The target is the endoribonuclease YbeY from Buchnera aphidicola subsp. Schizaphis graminum.

Target sequence: MKKKNNIILTIQKNCKNTKNIPKKYIFEKWIKKVLYKKKNVNLINIRIVDEREMKNINLKYRGKNKSTNILSFKFDLFINKNQTLLGDLVLCKKIIEKESLKYQKTLESRWAHMIIHGTLHLLGYDHKNKKEKKIMEKIENKIMLFLNYEKPYFMKSS

Starting nanobody, numbered sequentially along its chain: QVQLQESGGGLVQPGGSLRLSCAASGFPFDFSLMYWVRQAPEKGLEWVSTITPVFGKTYYKDSVKGRFTVSRDNAKNTLYLQMNSLKPEDAAQYYCATQRGPNGSIEYRGQGTQVTVSS

Every structure and every shift in binding below is a computational prediction, unconfirmed by measurement.

## Step 1: P53V

Up, down or flat: where does predicted binding go after P53V?

Result: Probably down, so the starting design remains the baseline. In the binder's CDR2 loop, P53 rests against target F75. Valine keeps that contact and adds target F73, so the contacts don't explain a drop. Proline's rigid ring may help shape the loop.

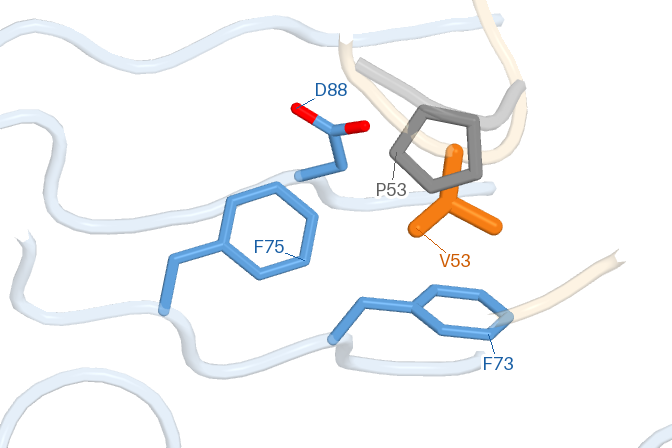
P53V beside target F73, F75 and D88, with the old side chain gray, the new one orange and target residues blue. Here and below, any dashes link polar atoms that lie close in one sampled model; a bond that most other predictions lack is treated as absent in the text.

## Step 2: F31Y, Y35I, Q99W

If the baseline acquires F31Y, Y35I and Q99W, which way is binding expected to move?

Result: Upward, and all three substitutions enter the baseline. In CDR3, W99 keeps glutamine's hydrogen bond to the target's F75 backbone and adds nonpolar packing on target L77, which the smaller I35 now only grazes. Y31 meets target I57 and K60 as phenylalanine does. No single substitution can claim the gain.

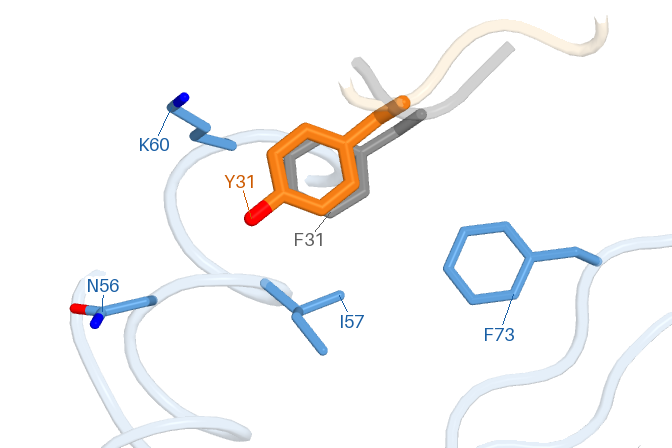
F31Y with target N56, I57, K60 and F73.

## Step 3: P28T, Y31F, V54F

Is the variant with P28T, Y31F and V54F predicted to bind worse than the baseline?

Result: No, they're comparable, and the baseline stays. Where V54 skims the surface, F54 settles against target I57, F73, D88 and V90, with a backbone hydrogen bond to target R47. Binder D30 loses its salt bridge to target K60, perhaps offsetting this. Position 31 keeps its partners, and 28 still has no steady ones.

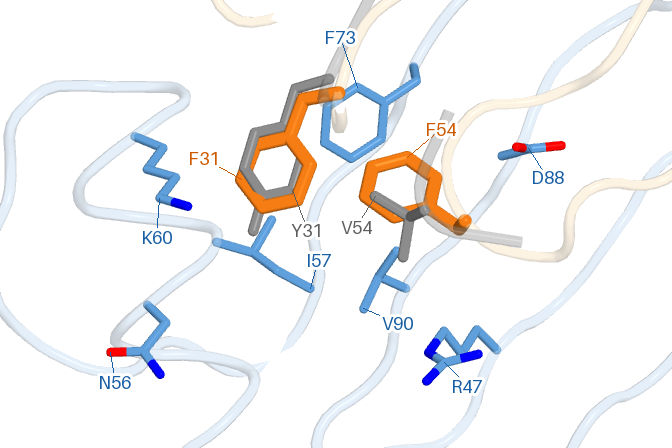
V54F and Y31F among target R47, I57, K60, F73, D88 and V90.

## Step 4: L33I, T50V, F55E

Which is predicted to bind more tightly, the baseline or a variant with L33I, T50V and F55E?

Result: The baseline, by far, so it stays. Its L33 touches target F75, its T50 touches L77, and its F55 lies across Q12, N45, I46, R47 and D88. The variant cannot be placed reliably, leaving its contacts unknown. A negative charge near target D88 is a plausible but unproven cause.

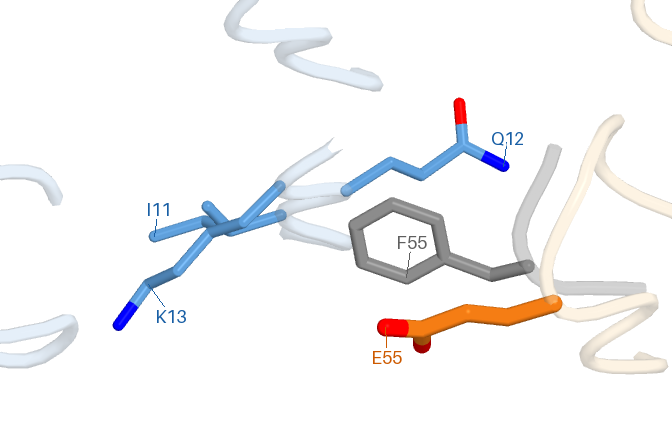
F55E near target I11, Q12 and K13, with the old binder laid onto the new pose.

## Step 5: Y31F, F55L, K57I

After Y31F, F55L and K57I, is modelled binding up, down or flat?

Result: Down, and none is kept. The smaller L55 loses target I46 and Q12, including the backbone hydrogen bond to Q12. Binder position 57 shifts from target T10 to Q12 and N45, while F31 trades target I57 and K60 for Y61. The framework's backbone hydrogen bonds to target N80 also vanish, so several losses could contribute.

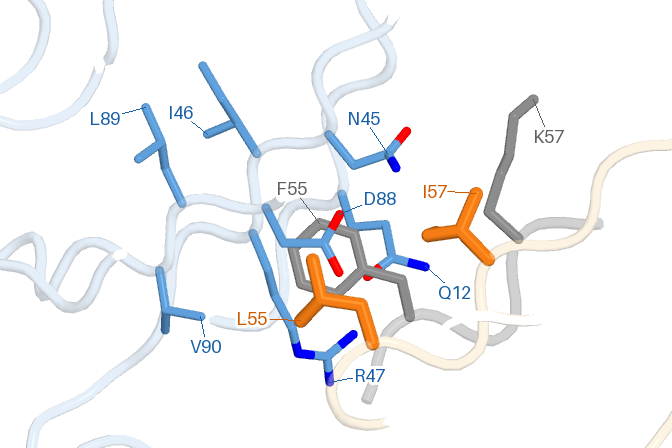
F55L and K57I near target Q12, N45, I46, R47 and D88.

## Step 6: D30E, V54F, F55I

Suppose the baseline takes on D30E, V54F and F55I: where does predicted binding head?

Result: Upward, making this the new baseline. F54 fills a largely hydrophobic patch formed by target I57, F73 and V90, also touching R47 and D88 and hydrogen bonding to R47 through its backbone. I55 lies against target T10, Q12, N45 and R47. E30 preserves the salt bridge to target K60. Having both that bridge and F54 may matter, though I55 could also contribute.

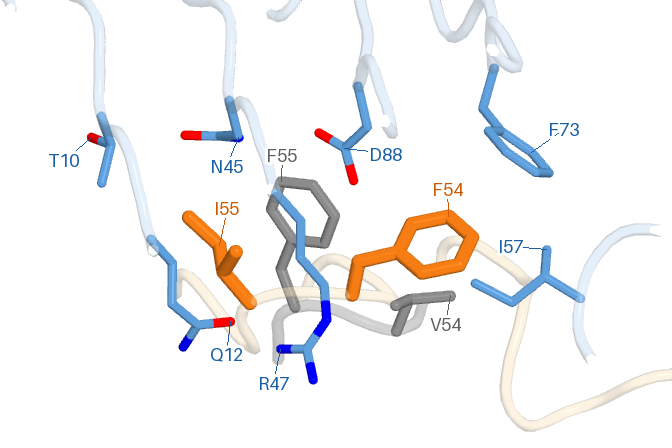
F55I and V54F with target T10, Q12, N45, R47, I57, F73 and D88.

## Step 7: K57T, W99Y, G101I

Do K57T, W99Y and G101I leave predicted binding worse than the baseline's?

Result: Yes, far worse, so all are dropped. The local contacts don't show why. T57 hydrogen bonds to target N45 instead of T10, Y99 adds a hydrogen bond to the target's D76 backbone, and I101 reaches target Y61 and K74. Farther away, binder Y60 and D62 lose their backbone bonds to target N80. Replacing flexible glycine might also strain CDR3.

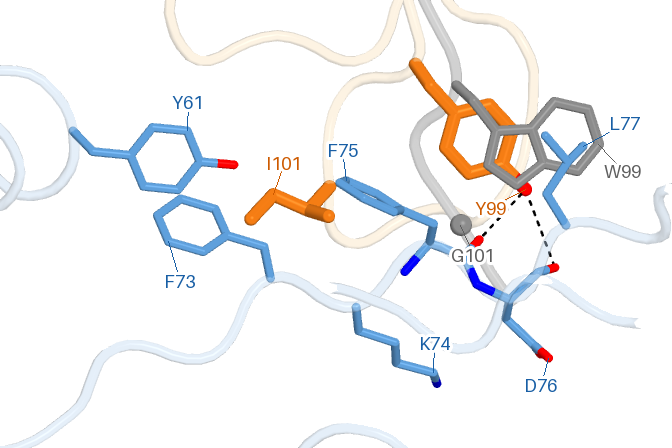
W99Y and G101I beside target Y61, K74, F75, D76 and L77.

## Step 8: F54L, I55T, W99V

Compare the F54L, I55T, W99V variant with the baseline: which is expected to hold the target more tightly?

Result: The baseline, which is retained. L54 still reaches target I57 and F73 but loses R47, D88 and V90, and V99 makes no lasting contact. Polar T55 gains hydrogen bonds to target Q12 and D88, apparently too little to repay the lost packing.

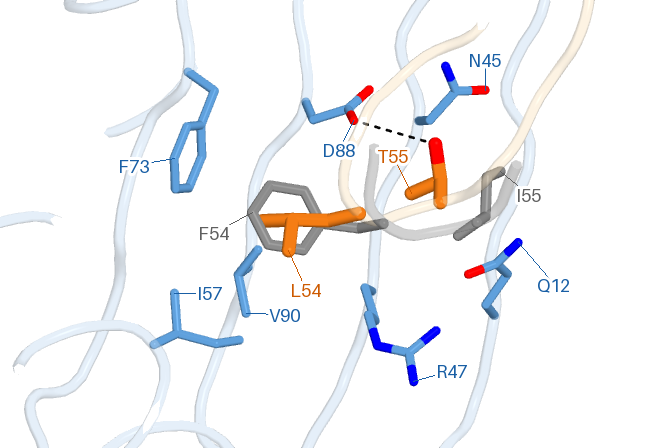
F54L and I55T among target Q12, R47, I57, F73, D88 and V90.

## Step 9: P53H

Up, down or flat: what is the binding prediction for P53H?

Result: Down, so proline stays. Histidine keeps target F75, adds F73 and hydrogen bonds to Y61. Around it, however, binder E30 loses its salt bridge and Y31 leaves target I57. As with valine, extra contact may not compensate for giving up proline's shape.

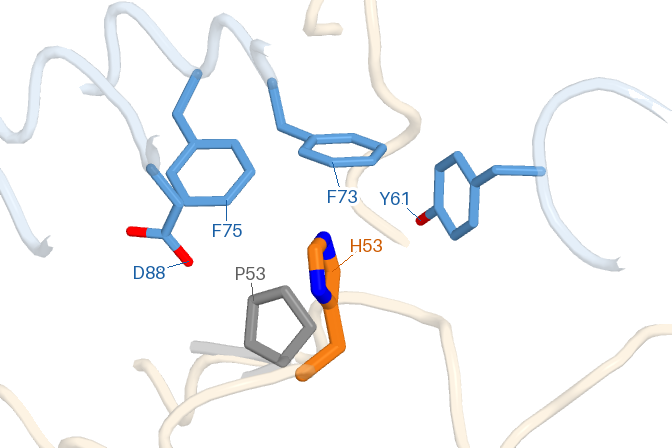
P53H with target Y61, F73, F75 and D88.

## Step 10: P28T, Y31F, I35Y

With P28T, Y31F and I35Y added to the baseline, which direction does computed binding take?

Result: Downward, leaving the baseline unchanged. The larger Y35 reaches target L77 while binder W99 loses it, suggesting that the rings compete for space. F31 adds target Y61, and T28 only brushes target K60. Binder K57 also loses its hydrogen bond to target T10.

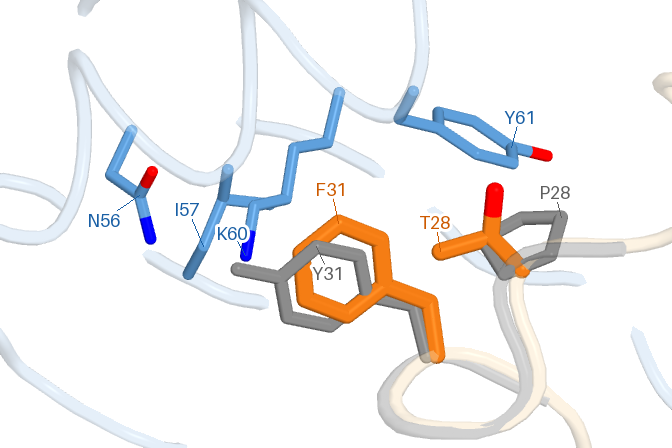
Y31F and P28T near target N56, I57, K60 and Y61.

## Step 11: P28T, K57I, W99L

Is a variant carrying P28T, K57I and W99L modelled as a weaker binder than the baseline?

Result: Yes, and it is set aside. Isoleucine at binder position 57 replaces the hydrogen bond to target T10 with packing on T10 and N45. L99 touches target F75 but loses its backbone bond and L77, while T28 stays peripheral. Binder F54 also lets go of target R47 and D88, so the cost may be distributed.

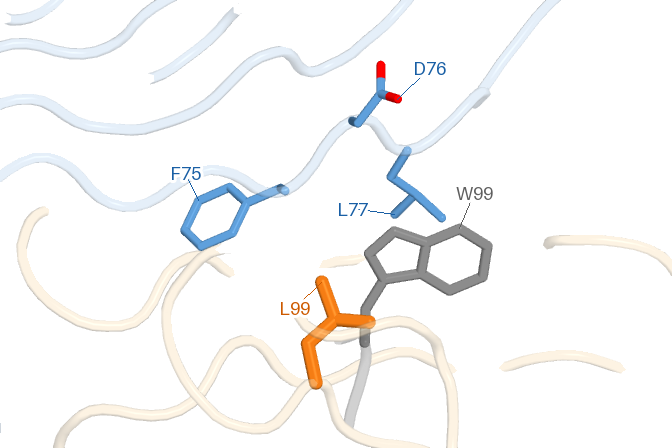
W99L beside target F75, D76 and L77.

## Step 12: Y31F, I35Y, W99L

Between the baseline and its Y31F, I35Y, W99L variant, which has the tighter predicted binding?

Result: Neither; they look equivalent, and the baseline stands. L99 gives up target L77 and the hydrogen bond to F75, but Y35 picks up L77, possibly compensating. F31 holds target I57 and K60 without tyrosine's hydroxyl.

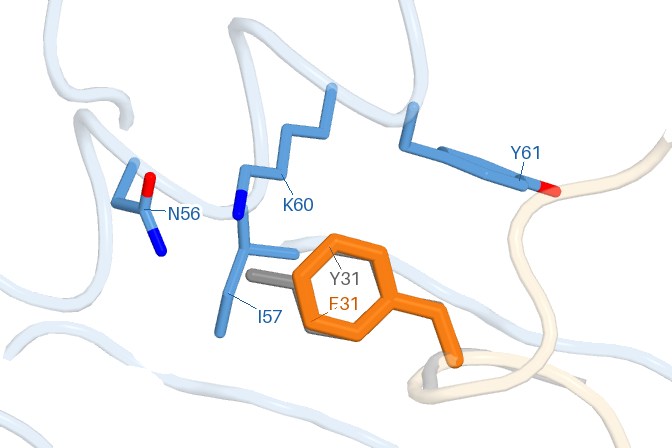
Y31F with target N56, I57, K60 and Y61.

## Step 13: P102Q

Does P102Q send predicted binding up, down or nowhere?

Result: Up, and Q102 joins the baseline. Direct contacts don't explain it, since proline only grazes target K74 and glutamine has no steady partner. Elsewhere, binder L33 gains target L85, and K57 moves from target T10 to N45. Removing proline's backbone constraint may let CDR3 settle more comfortably.

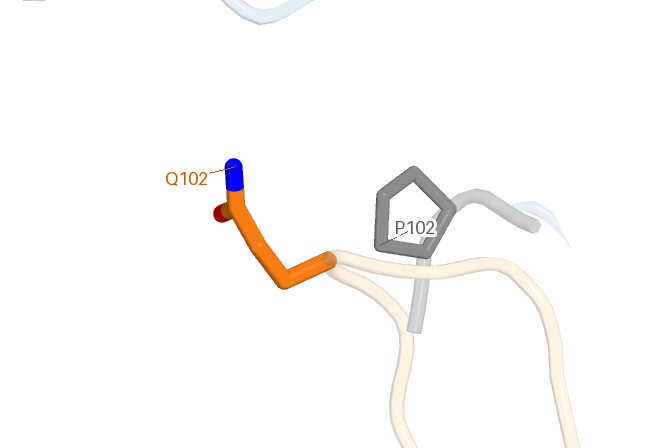
P102Q, with the old binder laid onto the new pose and no target residue near enough to draw.

## Step 14: F54V, I55L, E107T

If F54V, I55L and E107T enter the baseline, how is binding expected to shift?

Result: Downward, so they are not kept. The small V54 touches target I57, Y61 and F73 but gives up R47, D88 and V90, and binder E30 loses its salt bridge. These losses may outweigh L55's new contacts with target I46 and D88 and its backbone bond to Q12. Position 107 stays out of steady contact.

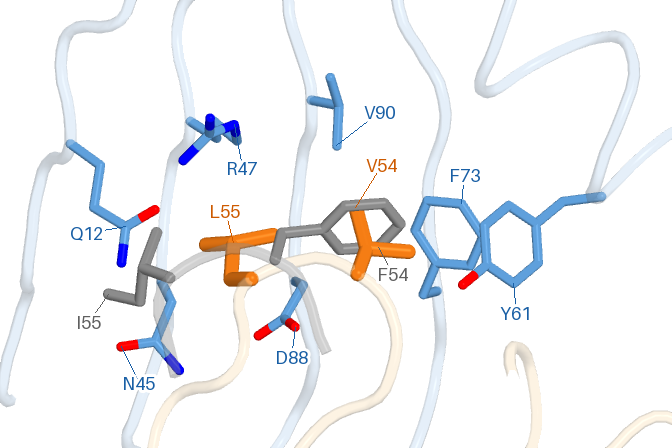
I55L and F54V among target Q12, N45, R47, Y61, F73, D88 and V90.

## Step 15: Y31F, F54V, K57I

Is predicted binding worse with Y31F, F54V and K57I than in the baseline?

Result: No, it is comparable, and the baseline holds. V54 again loses target R47, D88 and V90. F31 swaps target I57 for Y61, and binder position 57 stays on target N45. A new hydrogen bond from binder T52 to target D88 may help cover for the missing ring.

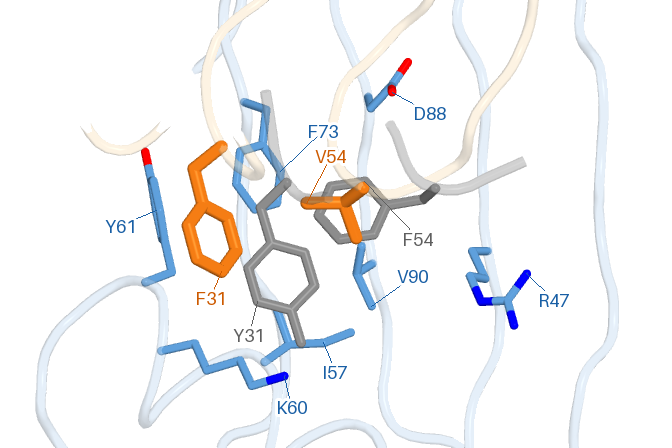
F54V and Y31F near target R47, I57, K60, Y61, F73 and D88.

## Step 16: W99L

Set W99L alone against the baseline: which is modelled to bind more tightly?

Result: Neither, and W99 remains. Leucine keeps the packing on target F75 but loses L77, and its side chain cannot donate a hydrogen bond to the F75 backbone. Binder I35 now reaches target L77, which may soften the loss.

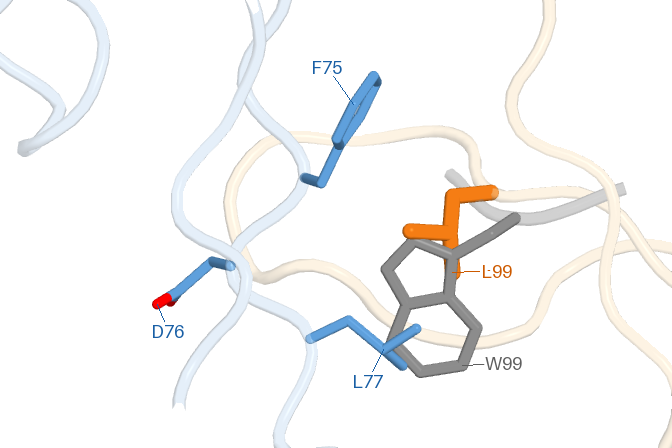
W99L with target F75, D76 and L77.

## Step 17: T50G

Up, down or flat: where is computed binding after T50G?

Result: Flat, so T50 stays. Glycine has no side chain to rest on target L77, but binder W47 makes that contact instead. Neighbors seem able to share this hydrophobic spot.

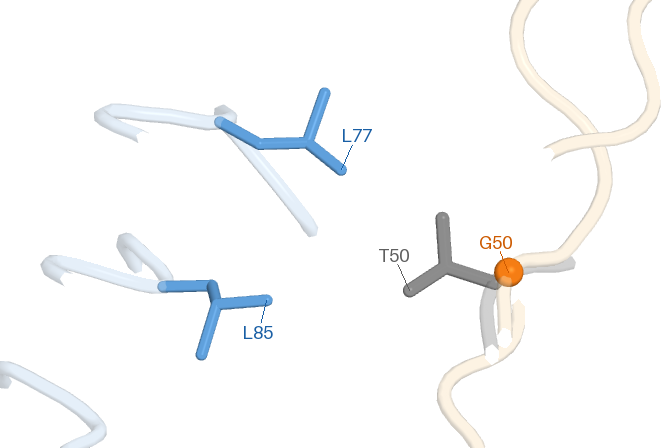
T50G beside target L77 and L85.

## Step 18: W99Q

Should the baseline acquire W99Q, which way would predicted binding move?

Result: Probably nowhere, and the baseline is kept. Glutamine's amide supplies the hydrogen bond to the target's F75 backbone, and its side chain still leans on F75, though not on L77. The large ring appears dispensable in this setting.

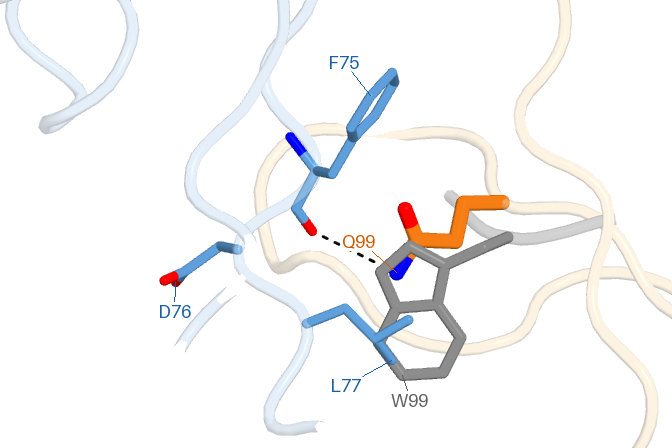
W99Q near target F75, D76 and L77.

## What the predictions favor

The best design is the baseline from step 13, carrying D30E, F31Y, Y35I, V54F, F55I, Q99W and P102Q. It is predicted to bind far better than the start, with a confidently modelled interface.

Final sequence: QVQLQESGGGLVQPGGSLRLSCAASGFPFEYSLMIWVRQAPEKGLEWVSTITPFIGKTYYKDSVKGRFTVSRDNAKNTLYLQMNSLKPEDAAQYYCATWRGQNGSIEYRGQGTQVTVSS

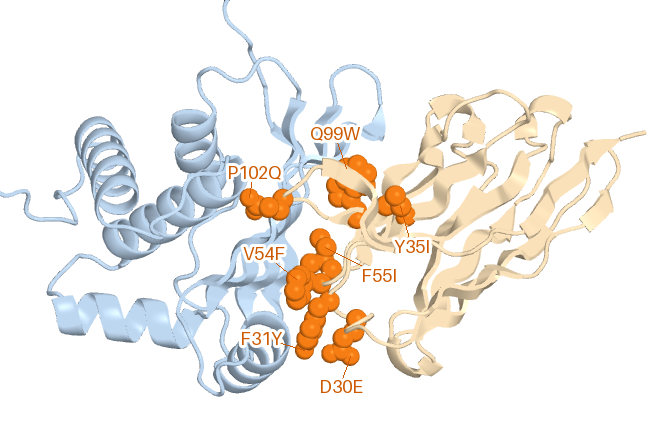
The final complex, with the target pale blue, the binder pale orange and side chains that differ from the start as orange spheres.

The predictions favor a hydrophobic CDR2 against the target's strands: proline at 53 beside target F75, phenylalanine at 54 over target I57, F73 and V90, and isoleucine at 55 across target T10, Q12, N45 and R47. Smaller residues at 54 usually accompany weaker predicted binding, though one valine combination holds level.

In CDR1, they favor an acidic residue at 30 facing target K60 and an aromatic ring at 31. Binder L33, W47 and Y59 cover the target's nonpolar L43, F75, I79 and L85, while framework Y60 and D62 hydrogen bond to target N80. In CDR3, glutamine is preferred to proline at 102. There is latitude at 99, which accepts tryptophan, leucine or glutamine, and at 50, which accepts glycine.

The predictions argue against replacing P53, and against the combinations that put glutamate at 55 or isoleucine at 101, although neither of those substitutions is tested alone. Extra contacts at one position are a poor guide when salt bridges or backbone hydrogen bonds disappear elsewhere.